This review covers a nanobody designed against the endoribonuclease YbeY from *Calditerrivibrio nitroreducens*, an enzyme involved in ribosomal RNA processing. Every structure and every binding outcome described here was computed; none was measured. Residues are numbered sequentially along each chain shown.

Target sequence: MEIIFLIDNEKDYPLNVDMLQDISYEILKHEKISFPFNTAEISLVITDDEEMKEINRLYRKIDSTTDVLSFPINDGKDIKSNILGDIVISYDKAKSQSVENECTIEEEIAFLFIHGLLHLLGYDHDSSEVDEKEMFEMQEDFFQKFFNK

Starting design: QVQLQESGGGLVQAGESLRLSCAASGGTFDLILMGWFRQAPGKEREFVASILLPLGREYAMDFVKGRFTISRDNSKNTLYLQMNSLKPEDTAVYYCAAEDEFGGSISTMKNGYWGQGTQVTVSS

A model of the two together, with the target as the first chain:
């Protein structure tokens, strides 16, 4: 299976794309997900709090910044397209949260990316308290695996 | 309130092309997602393609990839669907949909506004 990233990083923030690709491969393999044409396409946008606030306001009608937004194409876990959707991460939030979480910014970006990818796969922490807890536990498990924490 | 009006449907021969248009009016500058769905007689409405705005990202189902192209004229609040290499199985009523608040996956338009539809008929 091939992972294709479409990356938008206008401010040229440091980004370990190979790591995120490895994370994507392991998550999709663990979830036993297969795609048409044996490819998965993920759009990744790395931006700042100012742009994130505007995106969050336009799409979710919430006038504040956030750390990660996801725009899934699929409805739930039924993958019908090799295009999974978009993940938008605020570098500013990743930086501040890495201090709070006592990790590197690279680790925090990976943590946020895992969250976004699980959301693209149909895990929705807002749909029920049980689903939210399950998604967070999966996010933590994958993070610990990749960073041996 | 947002209103959507489809046009450009009709009867064509297999292998021919059509271009559908969807004009949006009534407070449309806040739209964030626009797309096309279709419904053949006796079948459920199915997602065809969409554009997530302002990211400009286009999404299309595999059954139309390479044949249909979605686009938008930013200055006119008009969504287009260019349909090439049409097949009899593309026969359906085509609906335009739009959202001004995102509430789900790109392919569902859960909180969407819907047009009345335009008939596309492809004969062999």
């Amino acid at each position: 299976m091939e992972i294709i990233f479409l990356i938008d990083n206008e401010k040229d923030y440091p980004l370990n794309v190979d790591m995120l690709q490895d994370i994507s491969y392991e998550i999709l393999k663990h979830e036993k997900i297969s795609f048409p044409f044996n490819t998965a396409e993920i759009s990744l946008v790395i931006t700042d709090d100012e742009e994130m606030k505007e995106i969050n306001r336009l799409y979710r009608k919430i006038d504040s910044t956030t750390d990660v937004l996801s725009f899934p194409i699929n409805d739930g876990k039924d993958i019908k397209s090799n295009i999974l959707g978009d993940i938008v991460i605020s570098y500013d939030k990743a930086k501040s949260q890495s201090v709070e979480n006592e990790c590197t910014i690279e680790e925090e970006i990976a943590f946020l990316f895992i969250h976004g990818l699980l959301h693209l796969l149909g895990y929705d922490h807002d749909s029920s308290e049980v689903d939210e807890k399950e998604m967070f536990e999966m996010q933590e498990d994958f993070f610990q695996k990749f960073f041996n924490k | 309130q947002v209103q959507l009006q489809e046009s450009g449907g009709g009867l064509v021969q297999a292998g021919e092309s059509l271009r559908l248009s969807c004009a949006a009016s009534g407070g449309t500058f806040d739209l964030i997602l626009m797309g096309w769905f279709r419904q053949a007689p006796g079948k459920e409405r199915e997602f065809v393609a969409s554009i997530l705005l302002p990211l400009g990202r286009e999404y299309a189902m595999d059954f139309v990839k390479g044949r249909f192209t979605i686009s938008r004229d930013n200055s006119k609040n008009t969504l287009y669907l260019q349909m090439n290499s049409l097949k009899p199985e593309d026969t359906a009523v085509y609906y335009c949909a739009a959202e001004d608040e995102f509430g789900g996956s790109i392919s569902t338009m859960k909180n969407g506004y819907w047009g009345q539809g335009t008939q596309v008929t492809v004969s062999s």

The starting design sat over a patch of the target made from helix residues L58 and Y59, strand residues F71, P72 and D86, and the loop around I73. From CDR1, binder I32 packed on target Y59. CDR2 supplied much of the contact: L52 and L55 lay on target F71, P54 on target L58 and Y59, and binder R57 formed a salt bridge with target D86 and a hydrogen bond with target S43. Binder Y59 packed on target I73 and I83 and hydrogen-bonded to D86. CDR3 added F102 on target Y59, S105 on P72 and I106 on I73. This design was the first reference; each trial was compared with the reference of its moment.

## Trial 1

The edits were F102L, S105D and I106V, all in CDR3. Together they appeared strongly detrimental to predicted binding, and the reference stayed as it was. In the reference these residues packed on target Y59, P72 and I73 respectively. The model could not place the variant reliably, so its new contacts are unknown. One possible reason is that leucine gave up the aromatic ring that F102 had laid against target Y59, though the trial cannot separate the three edits.

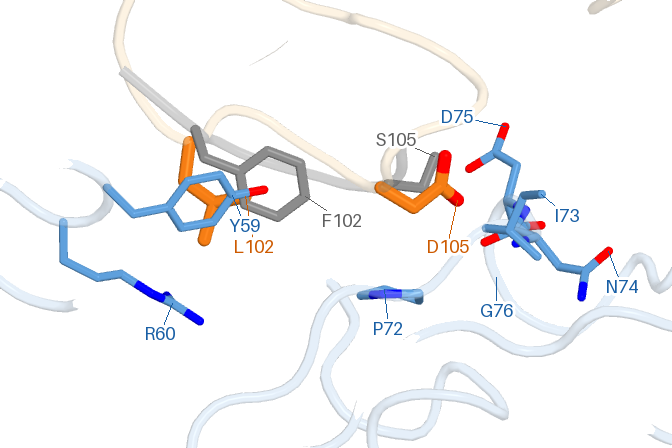
Close-up of F102L and S105D near target Y59, P72 and I73, with the old side chains in gray, the new ones in orange and the target's residues in blue. These views use one predicted model apiece and draw its polar contacts as dashes; the description keeps to bonds found in a majority of the models.

## Trial 2

The edits were I32L in CDR1 with D100T and S107L in CDR3. For this binder, the set was predicted to help binding, and the edited design became the reference. L32 packed on target F71, where I32 had packed on Y59. T100 gained a hydrogen bond from its backbone to target K61, which D100 had only approached. L107 packed on target I73 and paired with it backbone to backbone, whereas S107 had made only slight contact there. The pose also shifted, and binder D30 gained a salt bridge with target R57. Leucine's greasy side chain probably suited I73 better than serine's polar one, but the three edits were not tested apart.

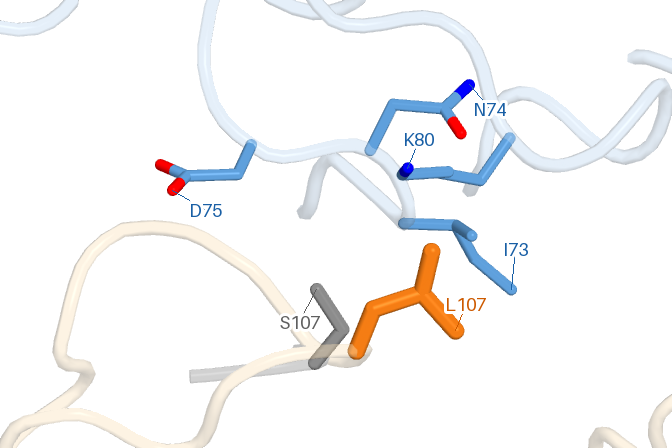
Close-up of S107L beside target I73, N74, D75 and K80.

## Trial 3

The edits were F29G in CDR1 and L52M in CDR2. Under this pair, the interface with the target was predicted to become weaker, so the reference was kept. M52 still packed on target F71, as L52 had, and position 29 stayed at the fringe near target R57. Binder L55 exchanged packing on target V45 for packing on I55. These contacts do not clearly explain the loss.

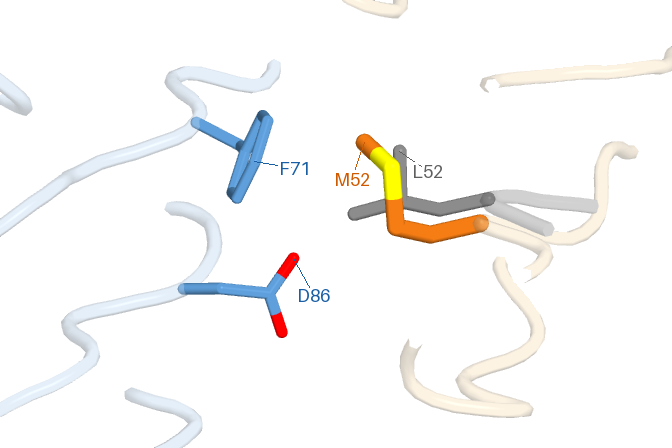
Close-up of L52M against target F71 and D86.

## Trial 4

The edits were L52F in CDR2 with E101R and G104S in CDR3. It seemed that this variant would bind the target far less strongly than the reference, by prediction, and it was dropped. L52 had packed on target F71, E101 had sat close to target K61, and G104 had lightly touched P72 and N74. No trustworthy placement emerged for the variant. E101R put a positive charge near the positively charged K61, which may have contributed.

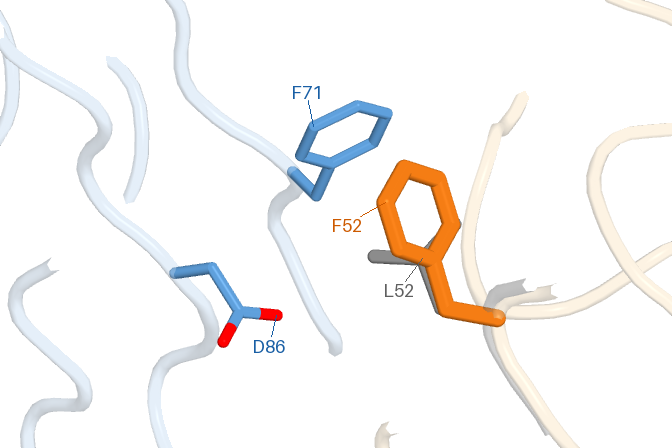
Close-up of L52F near target F71 and D86, with the variant laid onto the earlier design's pose.

## Trial 5

The edits were D30H in CDR1 with I106W and L107Y in CDR3. The verdict on the set was greatly reduced predicted binding, and the reference stood. D30 had held its salt bridge with target R57; I106 had packed on target P72 and I73, with a backbone pairing to P72; L107 had packed on and paired with I73. The variant's pose was too uncertain to read. Losing the negative charge opposite R57 is one plausible cost, and the bulkier side chains may be another.

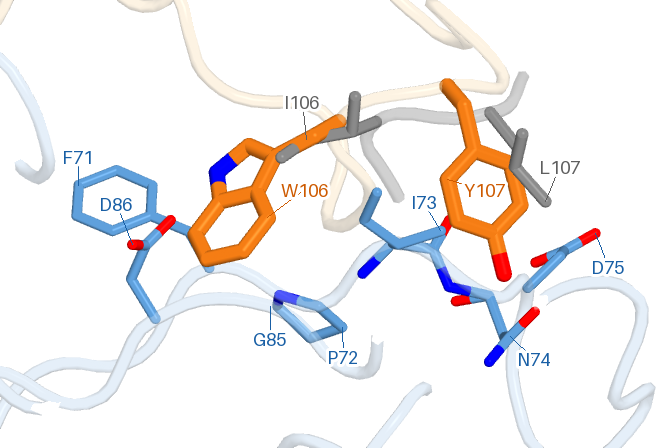
Close-up of I106W and L107Y near target P72 and I73, with the variant laid onto the earlier design's pose.

## Trial 6

The edits were L55W and Y59H in CDR2 and G104F in CDR3. Together they appeared severely detrimental to predicted binding, and none was carried forward. The contacts were not all poorer: W55 still packed on target F71 and gained a hydrogen bond to E51, H59 kept its contacts with I73, I83 and D86, and F104 packed on F71. But the pose shifted, and binder R57 lost its salt bridges with target E41 and D86, while D30 lost its own with target R57. The lost charge pairs probably outweighed the added packing.

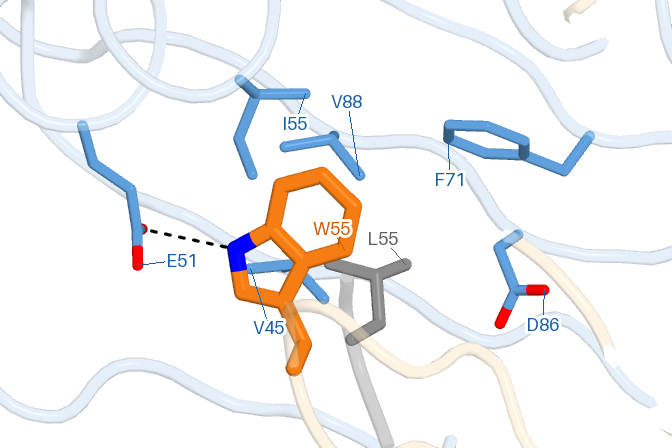
Close-up of L55W among target E51, I55, F71 and V88.

## Trial 7

The edits were P54A in CDR2 and I106K in CDR3. For this binder, the pair was predicted to hinder binding badly, and the reference was unchanged. P54 had packed on target L58, and I106 on target P72 and I73. The modelled complex gave no dependable position for either replacement. Lysine would have brought a positive charge to a greasy spot, a likely source of trouble.

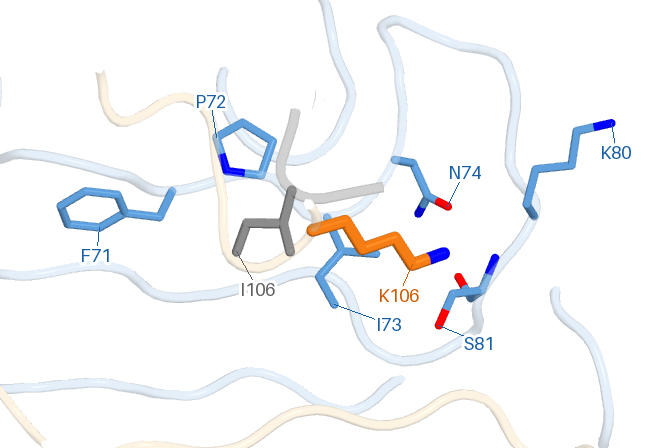
Close-up of I106K near target P72 and I73, with the variant laid onto the earlier design's pose.

## Trial 8

The edits were F102L and L107G, both in CDR3. Under this pair, the interface with the target was predicted to become much weaker, and the reference was retained. F102 had packed on target Y59, F71 and P72; L102 kept only Y59. G107 preserved the backbone pairing with target I73 but had no side chain to pack there. Lost hydrophobic surface at both positions fits the result, though their shares cannot be told apart.

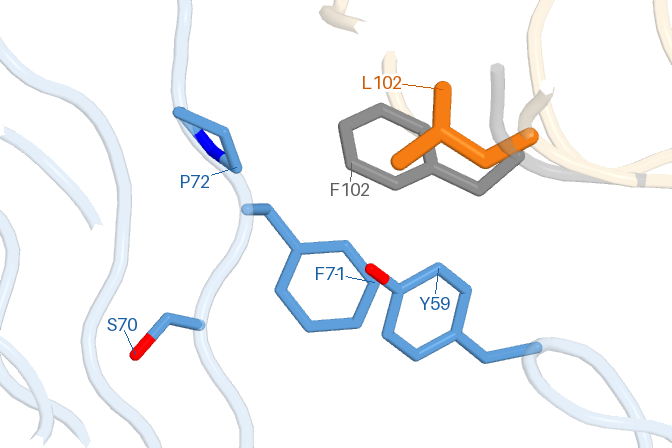
Close-up of F102L beside target Y59, F71 and P72.

## Trial 9

The edits were F29S in CDR1 and L52I in CDR2. It seemed that this variant would bind the target more strongly than the reference, according to the prediction, and it became the new reference. S29 stayed at the edge, near target R57 and L58. I52 packed on target F71 just as L52 had. Elsewhere, L55 no longer packed on target V45, nor I106 on P72. The listed contacts therefore do not account for the gain, and credit cannot be divided between the edits.

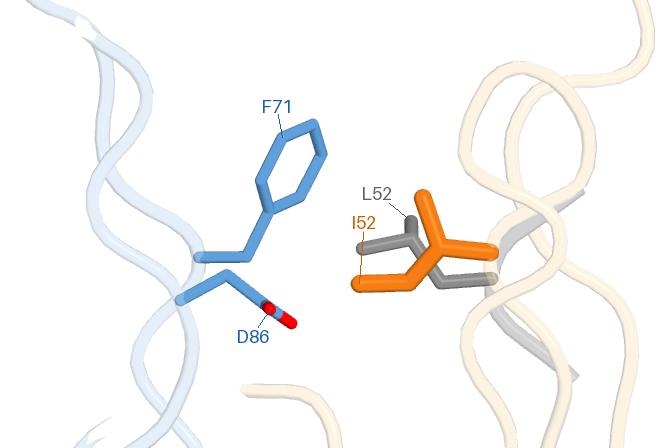
Close-up of L52I against target F71 and D86.

## Trial 10

The edits were P54F and Y59L in CDR2 and E101D in CDR3. The verdict on the set was greatly reduced predicted binding, so the reference remained. P54 had packed on target L58, binder Y59 had packed on I73 and I83 and hydrogen-bonded to D86, and E101 had hovered near K61. The variant could not be positioned with confidence. Leucine has no polar group to keep up the bond with D86, which may be part of the reason.

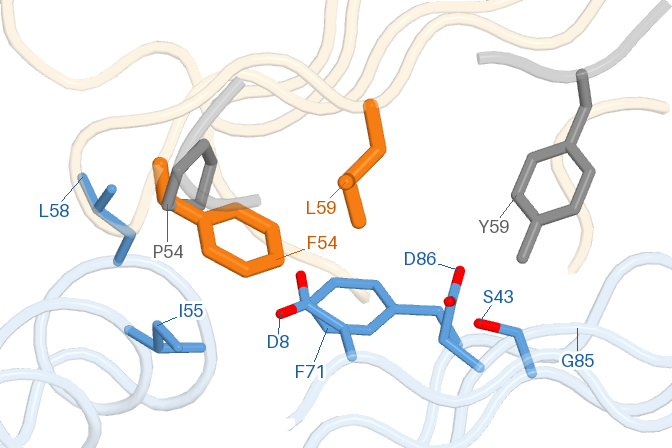
Close-up of P54F and Y59L near target L58 and D86, with the variant laid onto the earlier design's pose.

## Trial 11

The edits were L32F in CDR1 and I52L in CDR2, the latter restoring an earlier residue. The pair appeared detrimental to predicted binding, and the reference held. F32 kept the packing of L32 on target L58 and F71 and added Y59, while L52 still packed on F71. However, binder D30 lost its salt bridge with target R57. That loss may have outweighed the extra aromatic contact.

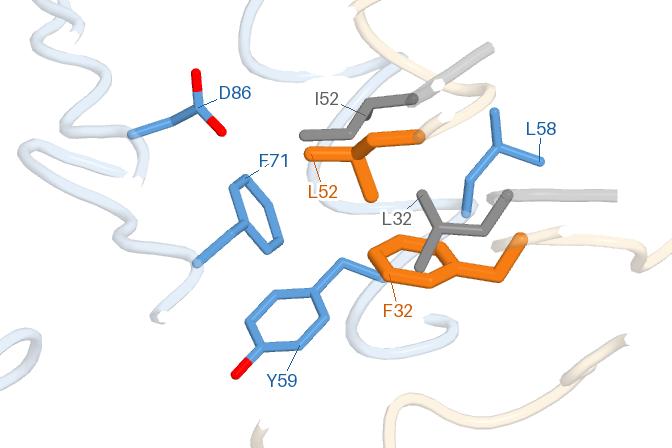
Close-up of L32F and I52L around target L58, Y59 and F71.

## Trial 12

The edits were G56D in CDR2 and G112A in CDR3. For this binder, the pair was predicted to help binding, and it was taken into the reference. Neither position had a steady contact with the target before or after the change. The interface offers no explanation; an effect on the binder's own loops is possible but was not shown.

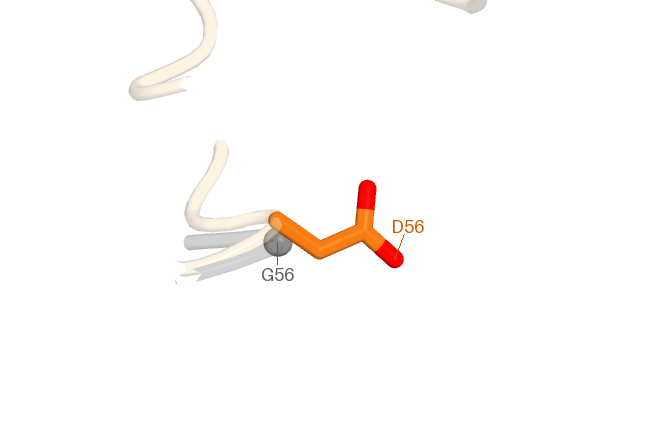
Close-up of G56D, which has no target residue close enough to be drawn.

## Trial 13

The edits were P54A in CDR2 and L107S in CDR3. Under this pair, the interface with the target was predicted to become weaker, and the reference was kept. A54 merely grazed target I55 and L58, where P54 had packed on L58. S107 still packed on target I73 and kept the backbone pairing, and its side chain added a hydrogen bond to the I73 backbone. Binder I106, though, lost its own backbone pairing with I73. The smaller side chain at 54 probably cost some packing, and the extra bond from S107 did not make up the difference.

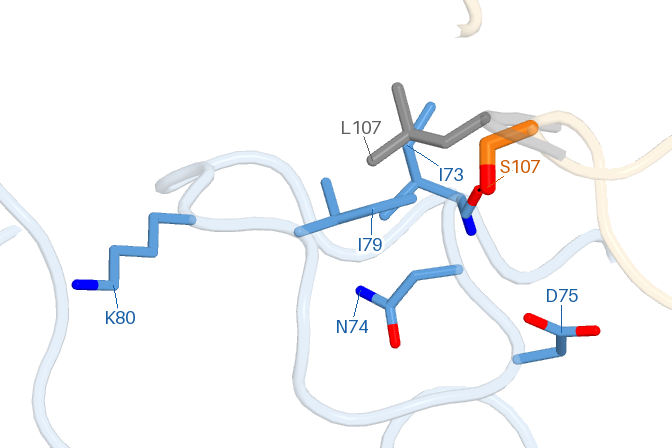
Close-up of L107S beside target I73, N74 and K80.

## Trial 14

The edits were L31M in CDR1 and I52F in CDR2. It seemed that this variant would bind the target far less strongly than the reference, as modelled, and it was set aside. L31 had only brushed target L58, and M31 held no steady contact. F52 still packed on target F71, but L32 and L55 no longer did, and D30 lost its salt bridge with target R57. The larger ring at 52 may have crowded its neighbors off F71.

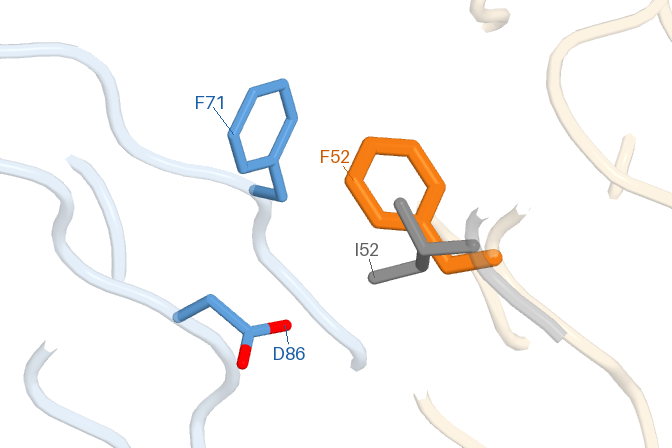
Close-up of I52F against target F71 and D86.

## Trial 15

The edits were L31Q in CDR1 and Y59K in CDR2. The verdict on the pair was greatly reduced predicted binding, and the reference stayed in place. Q31 packed on target L58, and K59 formed a salt bridge with target D86. Yet the binder adopted a different pose, and the packing of binder Y59 on target I73 and I83 was gone. A charged chain is a poor substitute for an aromatic ring against those isoleucines, which may be why the new salt bridge was not enough.

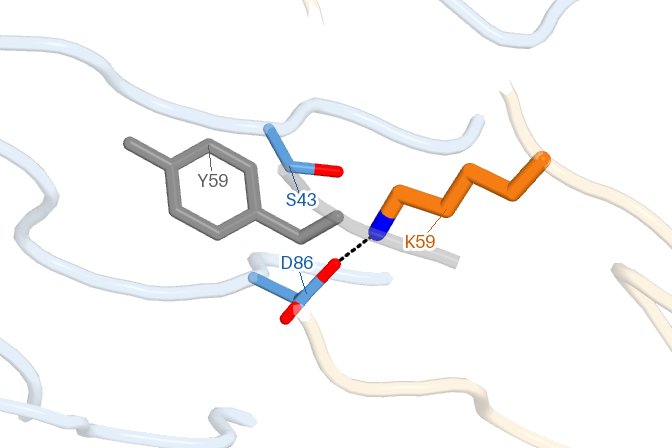
Close-up of Y59K near target S43 and D86, with the old binder laid onto the new pose.

## Trial 16

The edits were G104S and L107H, both in CDR3. They appeared strongly detrimental to predicted binding, and the reference was not replaced. S104 moved from the neighborhood of target P72 and N74 to that of Y59 and F71. H107 left target I73 altogether, instead packing on and hydrogen-bonding to D8, with a backbone hydrogen bond to D86. The whole pose had changed. Polar histidine probably matched I73 less well than leucine did.

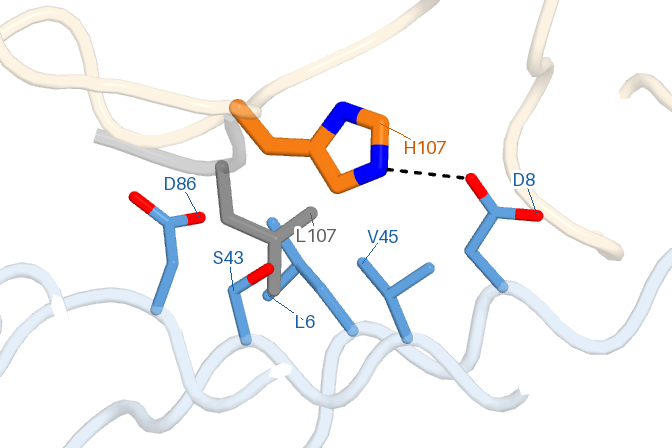
Close-up of L107H near target D8 and D86, with the old binder laid onto the new pose.

## Trial 17

The edits were Y59N in CDR2 and G104R in CDR3. For this binder, the pair was predicted to hinder binding severely, and the reference was left alone. Binder Y59 had packed on target I73 and I83, and G104 had lightly touched P72 and N74. The variant's placement was too doubtful to interpret. Asparagine is smaller and more polar than tyrosine, so weaker packing on the isoleucines is a reasonable suspicion.

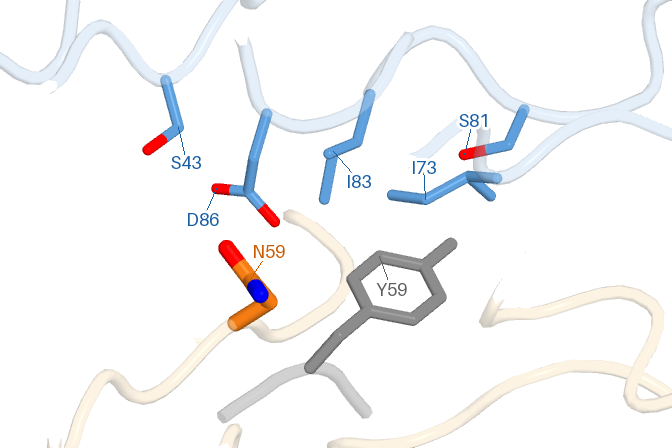
Close-up of Y59N near target I73, I83 and D86.

## Trial 18

The edits were D30R and L32M in CDR1 and L55A in CDR2. Under this set, the interface with the target was predicted to become much weaker, and the reference was not changed. D30 had formed a salt bridge with target R57, L32 had packed on L58 and F71, and L55 had packed on I55, F71, D86 and V88. No reliable pose was found for the variant. D30R set positive against positive, and L55A removed much of a well-used side chain; either could have done harm.

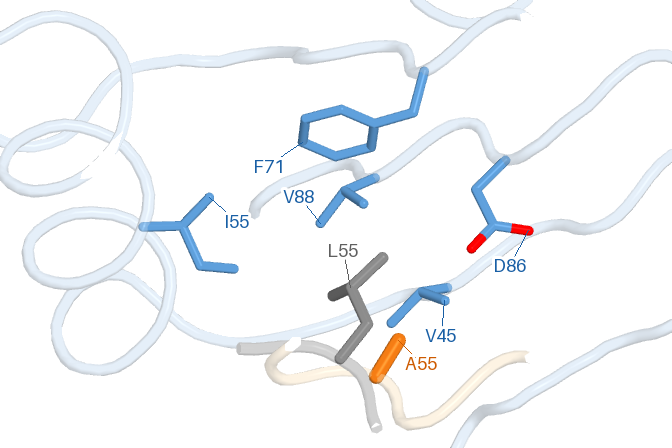
Close-up of L55A among target I55, F71, D86 and V88.

## The final design

The best design overall was the reference set in trial 12. It carried I32L, D100T, S107L, F29S, L52I, G56D and G112A, and was predicted to bind far better than the start.

Final design: QVQLQESGGGLVQAGESLRLSCAASGGTSDLLLMGWFRQAPGKEREFVASIILPLDREYAMDFVKGRFTISRDNSKNTLYLQMNSLKPEDTAVYYCAAETEFGGSILTMKNAYWGQGTQVTVSS

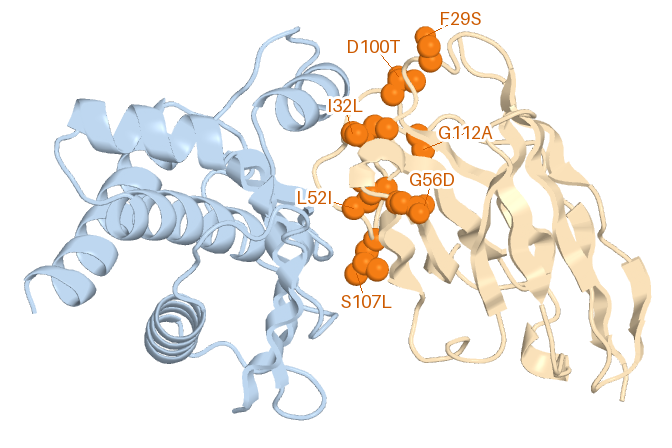
The whole final complex, with the target in pale blue, the binder in pale orange and the side chains that differ from the start as orange spheres.

## What this target wants from a binder

The predictions favor a greasy center flanked by charge pairs. Target F71 was covered by binder L32, I52, L55 and F102. At 52, isoleucine was in the best design, while variants with leucine, methionine or phenylalanine there fared worse, although all four packed on F71 wherever a pose could be read. At 55, leucine was favored over both tryptophan and alanine, and at 102 phenylalanine over leucine, always with other edits alongside.

Around target I73, the predictions favor leucine at 107 and isoleucine at 106. Tyrosine, glycine, serine and histidine at 107 all came with losses, as did valine, tryptophan and lysine at 106. Binder Y59 belongs against target I73 and I83: histidine, leucine, lysine and asparagine each appeared in much weaker variants.

For charge, the predictions favor an acidic residue at 30 facing target R57, and binder R57 facing target D86. P54 is best left as proline to pack on target L58, and G104 as glycine, since serine, phenylalanine and arginine there all accompanied large losses.

What to avoid, then, is bulk at 52, polar or charged side chains against I73, and anything that breaks the charge pairs. Gaining a contact was no guarantee of a better prediction. Because every trial combined edits, these are leanings for each position, and testing the edits singly would be the natural next step.